A phenylalanine on a loop near the N terminus was the most distinctive residue of the site on this target, a LexA family protein from an unclassified Clostridium (the sequence may be a single domain). The site also took in a neighbouring hydrophobic patch and the C-terminal strand. Every structure and effect on binding described here came from a prediction model's assessment of the interface, and none was measured.

Target sequence: MARNFKQSFFLRIKGETMINKSINDGDYVVINKQDCANIGDIVAVDIEGDATLKTYKTMGGKILLMPENDDYEPIMLEEEQFSIIGVAVGIIKEN

Starting minibinder, 91 residues: EYYFDAKIENKDGKYSVIPLSDKIKLSKRPVEINGKKYELNILDIGDKEKAIITEIVDKNGKVLFIEIPAPKDELDEAIKFLIKIVEKLLQ

A model of the two together, with the target as the first chain:
Amino acid sequence: MARNFKQSFFLRIKGETMINKSINDGDYVVINKQDCANIGDIVAVDIEGDATLKTYKTMGGKILLMPENDDYEPIMLEEEQFSIIGVAVGIIKEN
Amino acid sequence: EYYFDAKIENKDGKYSVIPLSDKIKLSKRPVEINGKKYELNILDIGDKEKAIITEIVDKNGKVLFIEIPAPKDELDEAIKFLIKIVEKLLQ
């Protein structure tokens, strides 16, 4: 899906769950608001009211939400257990 | 994909985008946004994928780097999207 700036917002990153993708604490990620994702997309997801970034994958017919940090564990979920807020389409880094 | 196989070097306040592999080709494209000139670093990561990296100074004087993917046949749309990001950061 083509990204649309009117459907996009900036999400400030707190923590270190995505450091292997060079998304660090304090960066902003540009999120295109959408309710679906492709395998390999970095997604902003809502899990029980908590928003987080994960890499979207599937395994065995279930959704696998992957952190990009070896110190964190993947989360395996059914579709009903989370909501996709949008897909990351850019990074804004303070240097 | 968002991961740009490049690093950003800062030497004495001057920033350079350095590809991490000799298979990644870097080109530069000038653009003008709100009367100010910017230089886009366009990374050719493969036959069908590019990425755009540019530096701006925001309204508070803070230096920011913006990195976005530019899929094949969508470079012009990616540049337009980047311009919108820059405009928002400058307002």

The binder's strand 7 paired with the target's backbone at Ile91, Lys93 and Asn95. Its helix 1 covered target Phe5, Phe10 and Val30, and its strand 1 lay near target Ala88 and Val89.

## Mutant 1

Binder Lys48, a loop residue with no lasting target contact, was changed to Asp. The predicted effect was positive, and this became the running best. Asp48 also stayed clear of the target, though binder Glu77 now met target Arg3. The contacts offered no direct explanation.

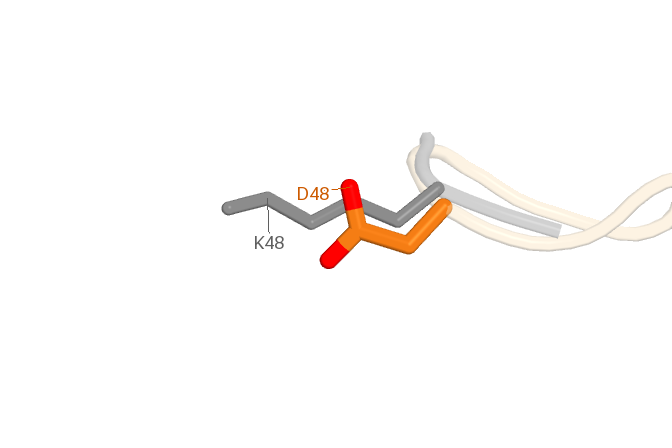
Lys48 to Asp, with the old side chain gray and the new one orange; target residues, blue in these close-ups, were too distant to draw. Only one of the repeated predictions is pictured each time, with dashes for its possible hydrogen bonds; the discussion ignores those that don't recur across predictions.

## Mutant 2

Strand 1 received Glu1 to Lys, Tyr2 to Phe and Tyr3 to Phe. Glu1 had formed a salt bridge with target Lys21, Tyr2 had touched target Val89, and Tyr3 had rested on Lys21. The mutant outperformed the running best in silico and replaced it. Lys1 only grazed Lys21, while Phe2 met target Ile42 and Ala88, and Phe3 met target Gly90 and Ile91. Rings without hydroxyls may have suited these nonpolar surfaces, though no mutation could be credited alone.

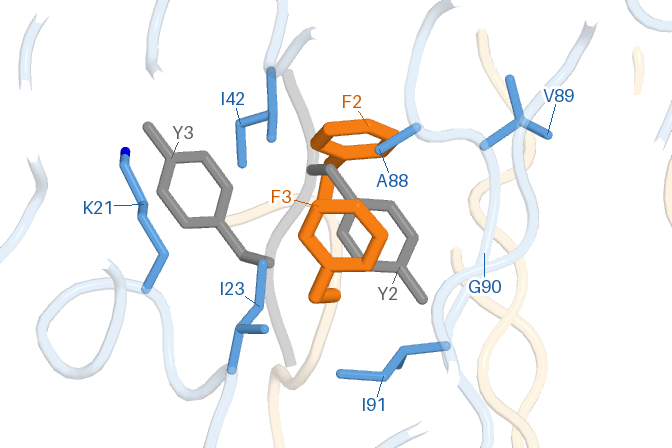
Tyr2 to Phe and Tyr3 to Phe, with target Lys21, Ile42, Ala88, Gly90 and Ile91.

## Mutant 3

Phe4 to Leu, Pro69 to Leu and Leu82 to Ile came together. Phe4 had brushed target Ser22, Pro69 had touched target Val89 and made a backbone hydrogen bond to target Arg3, and Leu82 had no persistent contact. This design ranked lower. Leu69 bonded to Val89's backbone instead, and helix 1 lost contacts with Arg3 and target Phe5, suggesting that the proline had helped position the target's N-terminal loop.

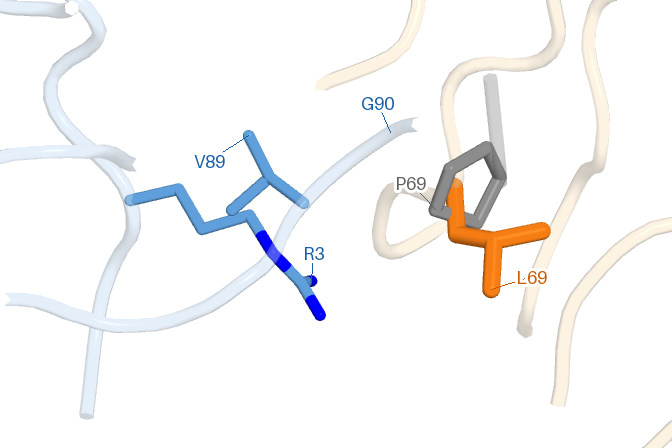
Pro69 to Leu, with target Arg3, Val89 and Gly90.

## Mutant 4

The mutations were Phe2 to Leu, Phe3 to Ile and Glu77 to Phe. The rings had covered target Ile42, Ala88, Gly90 and Ile91, while Glu77, in helix 1, had no stable partner in the running best. Binding was predicted to be much weaker. Leu2 spread along target Ala88 to Ile91, Ile3 moved to target Lys21, and Phe77 met target Arg3. Either the rearranged strand or the lost acid near Arg3 could have contributed.

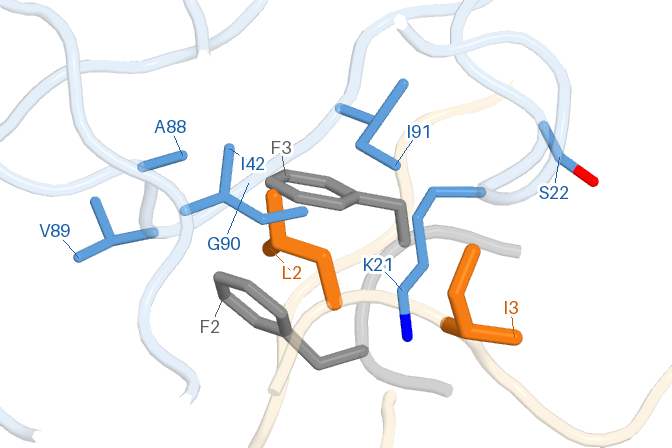
Phe2 to Leu and Phe3 to Ile, with target Lys21, Ile42 and Ala88 to Ile91.

## Mutant 5

Ile68 to Met accompanied Phe81 to Glu. Ile68 had skimmed target Arg3, Val89 and Gly90, whereas Phe81 had nestled among target Arg3, Phe5, Ser8, Val30 and Val89. The predicted effect was strongly negative, and the model could not place the binder reliably. A charge in that largely hydrophobic pocket was the likelier cause, although Met68 was not tested separately.

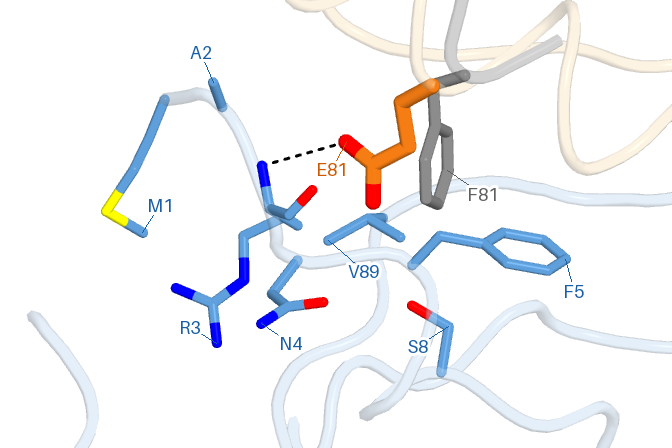
Phe81 to Glu, with target Arg3, Phe5, Ser8 and Val89.

## Mutant 6

Helix 1 took Glu77 to Val and Ile85 to Phe. Glu77 had lacked a regular partner, and Ile85 had sat against target Phe5, Phe10 and Val30. The mutant ranked far lower, with no dependable binding geometry. The ring may have overfilled the space, and valine is also a poor helix former.

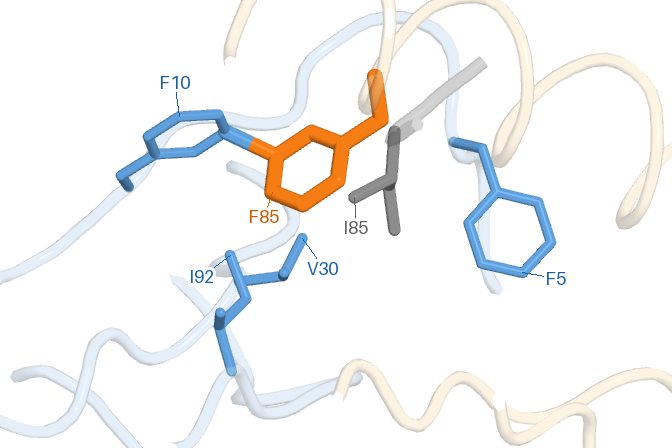
Ile85 to Phe, with target Phe5, Phe10, Val30 and Ile92.

## Mutant 7

In strand 7, Val63 to His was paired with Pro69 to Met. Val63 had bonded to the backbone of target Asn95, and Pro69 had engaged target Arg3 and Val89. The pair underperformed in silico. His63 kept its bond, but Met69 switched to Val89's backbone and helix 1 shed the same contacts as in mutant 3, again implicating the missing proline.

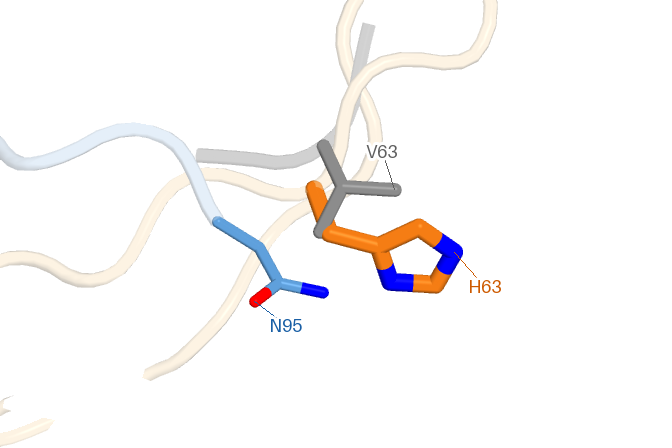
Val63 to His, with target Asn95.

## Mutant 8

Lys1, in faint contact with target Lys21, was changed to His. The ranking was essentially unchanged, and the running best stayed. His1 only brushed target Ser22, so neither side chain appeared to contribute much in this arrangement.

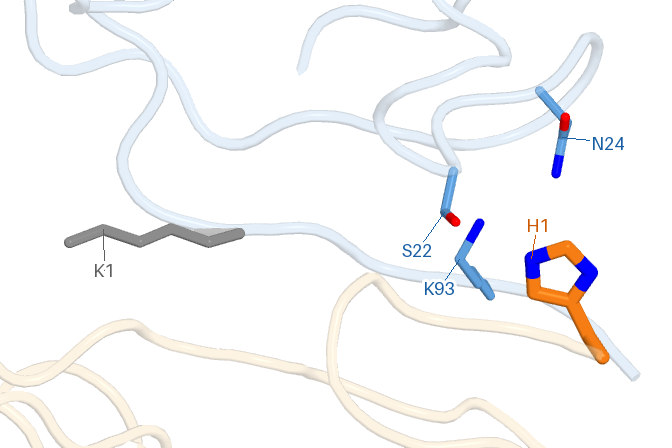
Lys1 to His, with target Ser22, Asn24 and Lys93.

## Mutant 9

Glu67 to Ile was combined with Glu77 to Pro. Glu67 had paired with the backbone of target Ile91, and Glu77 had no settled contact. The mutant was predicted to bind more weakly. Ile67 kept the bond and added contact with target Lys93. Proline may have strained helix 1, or the acids may have been useful near target Lys93 and Arg3.

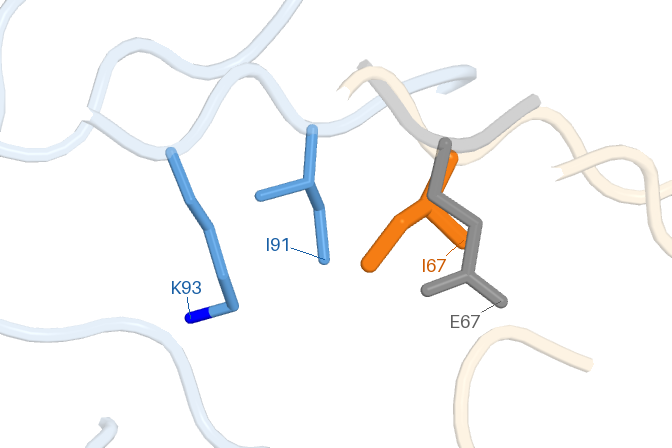
Glu67 to Ile, with target Ile91 and Lys93.

## Mutant 10

Leu64 to Phe came with Ala78 to Gly. Leu64 had lain against target Ile92 and Glu94, and Ala78 had just reached target Arg3. The predicted effect was negative. Both new residues kept the same partners, leaving the result unexplained, though glycine can loosen a helix.

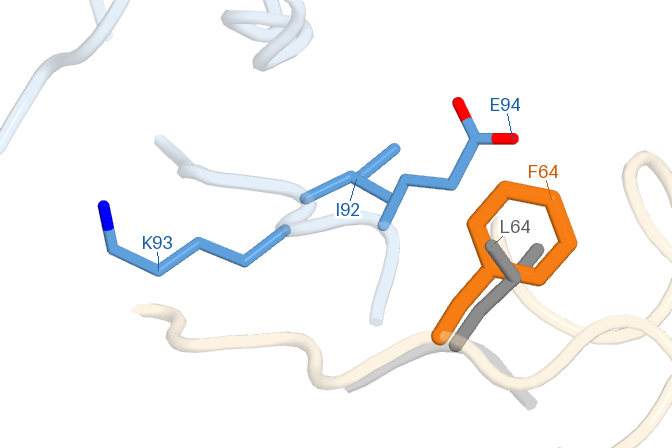
Leu64 to Phe, with target Ile92, Lys93 and Glu94.

## Mutant 11

Phe2 to Lys and Phe4 to Leu altered the binder's N terminus. Phe2 had covered target Ile42 and Ala88, and Phe4 had grazed target Ser22. Predicted to bind more tightly, this mutant became the running best. Lys2 made a backbone hydrogen bond to target Lys93, Leu4 rested on target Lys21, and binder Lys1 reached target Asn95. The segment seemed to have shifted toward the target's C terminus, perhaps because position 2 no longer favored a nonpolar patch, but the two mutations were not separated.

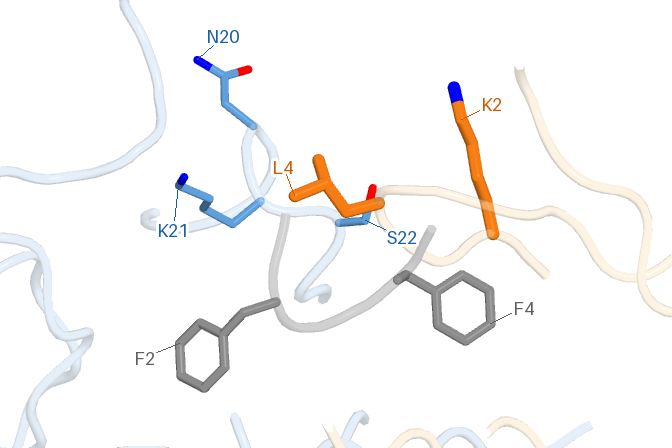
Phe2 to Lys and Phe4 to Leu, with target Asn20, Lys21 and Ser22.

## Mutant 12

Leu89, which touched target Phe10 from the end of helix 1, was changed to Tyr. It underperformed badly in silico. Tyr89 reached both Phe10 and target Ile92, but binder Val63 lost its packing against target Asn95. The larger, more polar ring may have disturbed the neighbouring strand pairing.

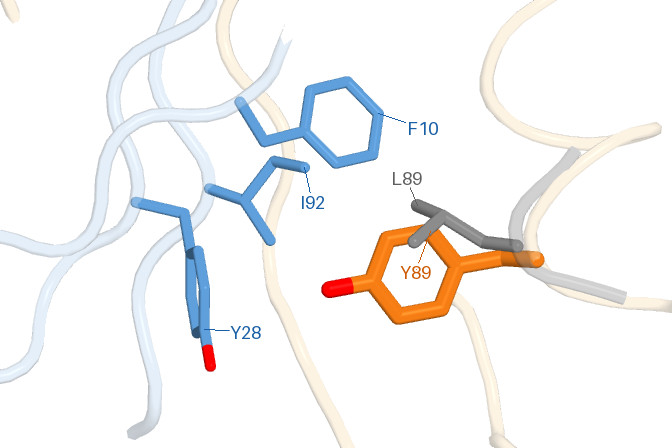
Leu89 to Tyr, with target Phe10, Tyr28 and Ile92.

## Mutant 13

Two loop residues changed, Leu4 to Ile and Glu74 to Arg. Leu4 had leaned on target Lys21, and Glu74 had no consistent contact. The design ranked much lower. Ile4 left the target, Arg74 grazed target Ala2, and strand 1 traded target Lys93 and Asn95 for Lys21, Ser22 and Ile42. Different branching at position 4, or repulsion near target Arg3, may have been responsible.

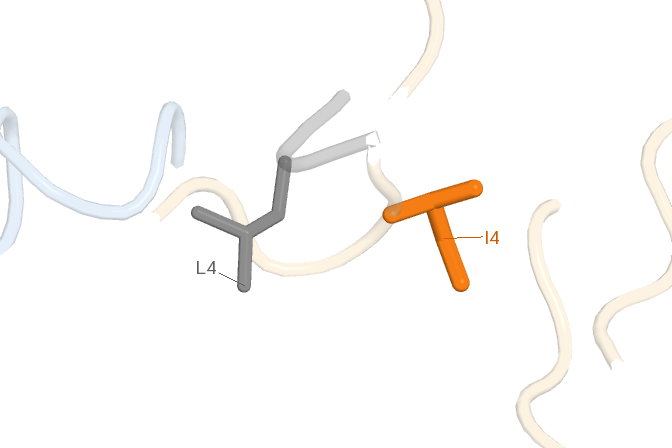
Leu4 to Ile, with no target residue near enough to draw.

## Mutant 14

Glu67 to Ala joined Lys84 to Met. Glu67 had bonded to target Ile91's backbone, and Lys84 had flanked target Phe5. The predicted effect was sharply negative. Both contacts survived, but binder Lys1 and Lys2 released target Asn95 and Lys93, and binder Glu77 lost the salt bridge it made with target Arg3 in the running best. The cause of these indirect losses was unclear.

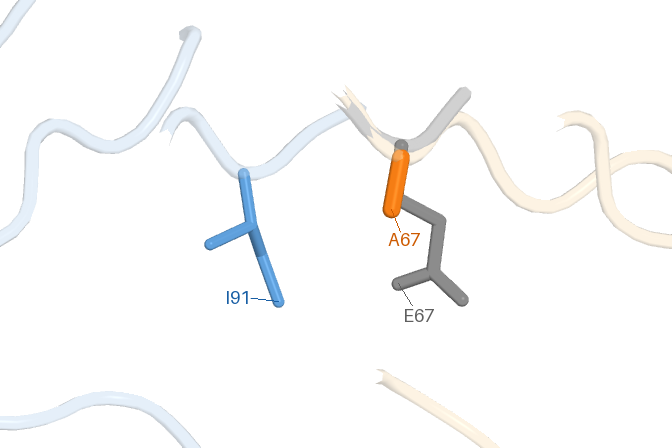
Glu67 to Ala, with target Ile91.

## Mutant 15

This mutant carried Glu67 to Trp, Glu74 to Met and Ile85 to Phe. Glu67 had paired with target Ile91, Glu74 had been free, and Ile85 had fitted against target Phe5, Phe10 and Val30. Far weaker binding was predicted, and no trustworthy complex emerged. Sharing Phe85 with mutant 6 suggested crowding there, without proving it.

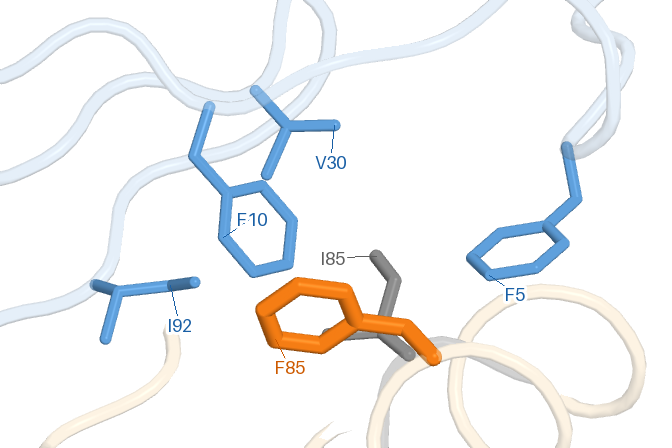
Ile85 to Phe, with target Phe5, Phe10, Val30 and Ile92.

## Mutant 16

Glu77 to Ser and Lys88 to Ala shortened two helix side chains. Glu77 had formed a salt bridge with target Arg3, and Lys88 had spanned target Phe5 and Phe10. The mutant ranked lower. Ser77 hardly reached Arg3, which paired with binder Glu74 instead, and Ala88 retained only Phe5. Lysine's long carbon chain had probably helped cover the rings, though strand 1 also slipped.

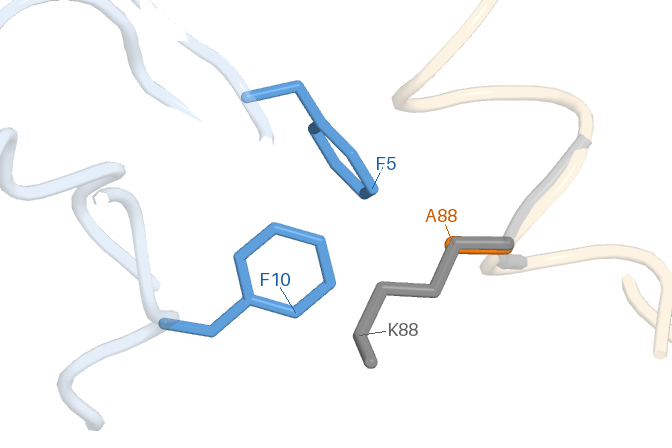
Lys88 to Ala, with target Phe5 and Phe10.

## Mutant 17

Val63, which touched target Asn95 and bonded to its backbone, was changed to Ile. The predicted effect was neutral, and the mutation was not kept. Ile63 preserved both interactions, as expected of a similar strand-forming residue.

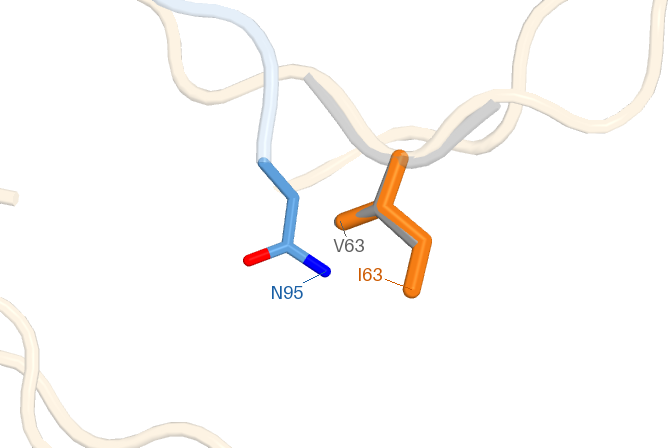
Val63 to Ile, with target Asn95.

## Mutant 18

Phe3, lying against target Ile91 and Lys93, was changed to Tyr. It underperformed in silico. Tyr3 held only Ile91, and binder Lys1 and Lys2 lost target Asn95 and Lys93. The added hydroxyl apparently disfavored that placement of strand 1.

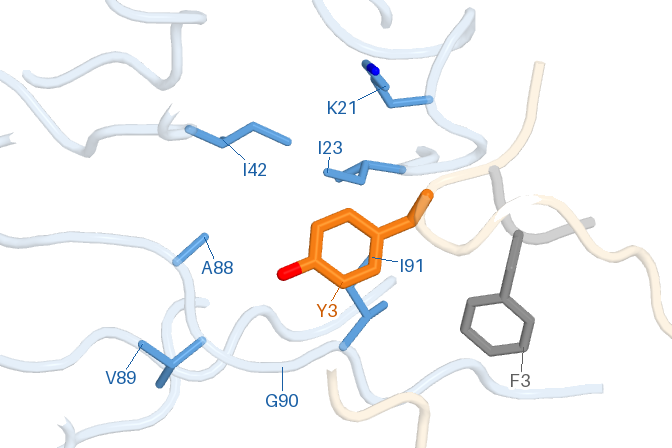
Phe3 to Tyr, with target Lys21, Ile42, Gly90 and Ile91.

## Mutant 19

Lys84, beside target Phe5, was changed to Phe. Binding was predicted to weaken. Phe84 still touched Phe5, but binder Ile85 and Lys88 no longer did, and Ile85 also lost target Val30. The new ring seemed to displace existing packing.

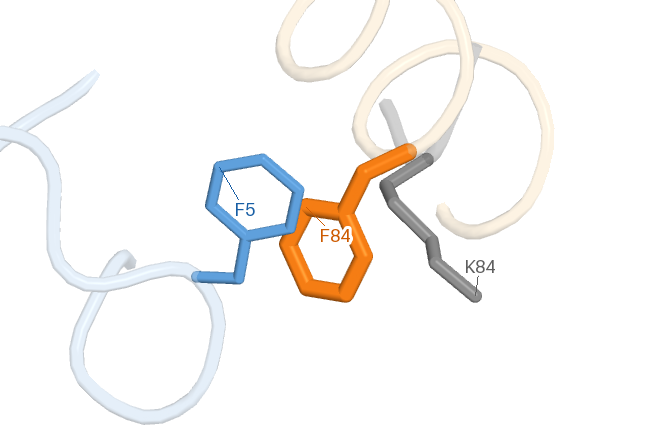
Lys84 to Phe, with target Phe5.

## What the predictions favored

Mutant 11 was the overall best, ranking far above the start with a confidently modelled interface. Its net mutations were Glu1 to Lys, Tyr2 to Lys, Tyr3 to Phe, Phe4 to Leu and Lys48 to Asp.

Final sequence: KKFLDAKIENKDGKYSVIPLSDKIKLSKRPVEINGKKYELNILDIGDDEKAIITEIVDKNGKVLFIEIPAPKDELDEAIKFLIKIVEKLLQ

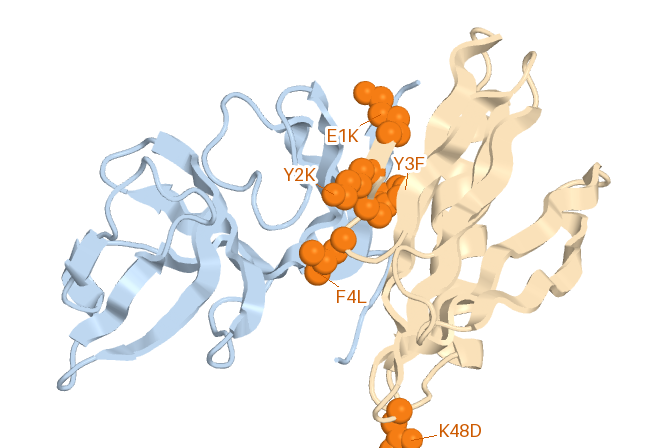
The final complex, with the target pale blue, the binder pale orange and side chains differing from the start as orange spheres.

The predictions favored a binder strand paired with target Ile91, Lys93 and Asn95, with Leu64 and Ile66 against target Ile92 and Pro69 beside target Arg3. Binder position 63 accepted Val or Ile. On the helix, they favored aromatic Phe81 and aliphatic Ile85 and Leu89 over the target's Phe5, Phe10 and Val30 patch, flanked by long-chained Lys84 and Lys88, with acidic Glu77 near Arg3. At the N terminus, they favored Lys1, Lys2, Phe3 and Leu4 together, reaching target Asn95, Lys93, Ile91 and Lys21.

Single mutations argued against Tyr at binder positions 3 and 89 and Phe at 84. Combined mutations argued, less certainly, against a charge at 81, a ring at 85, and replacing Pro69, Glu67 or Glu77.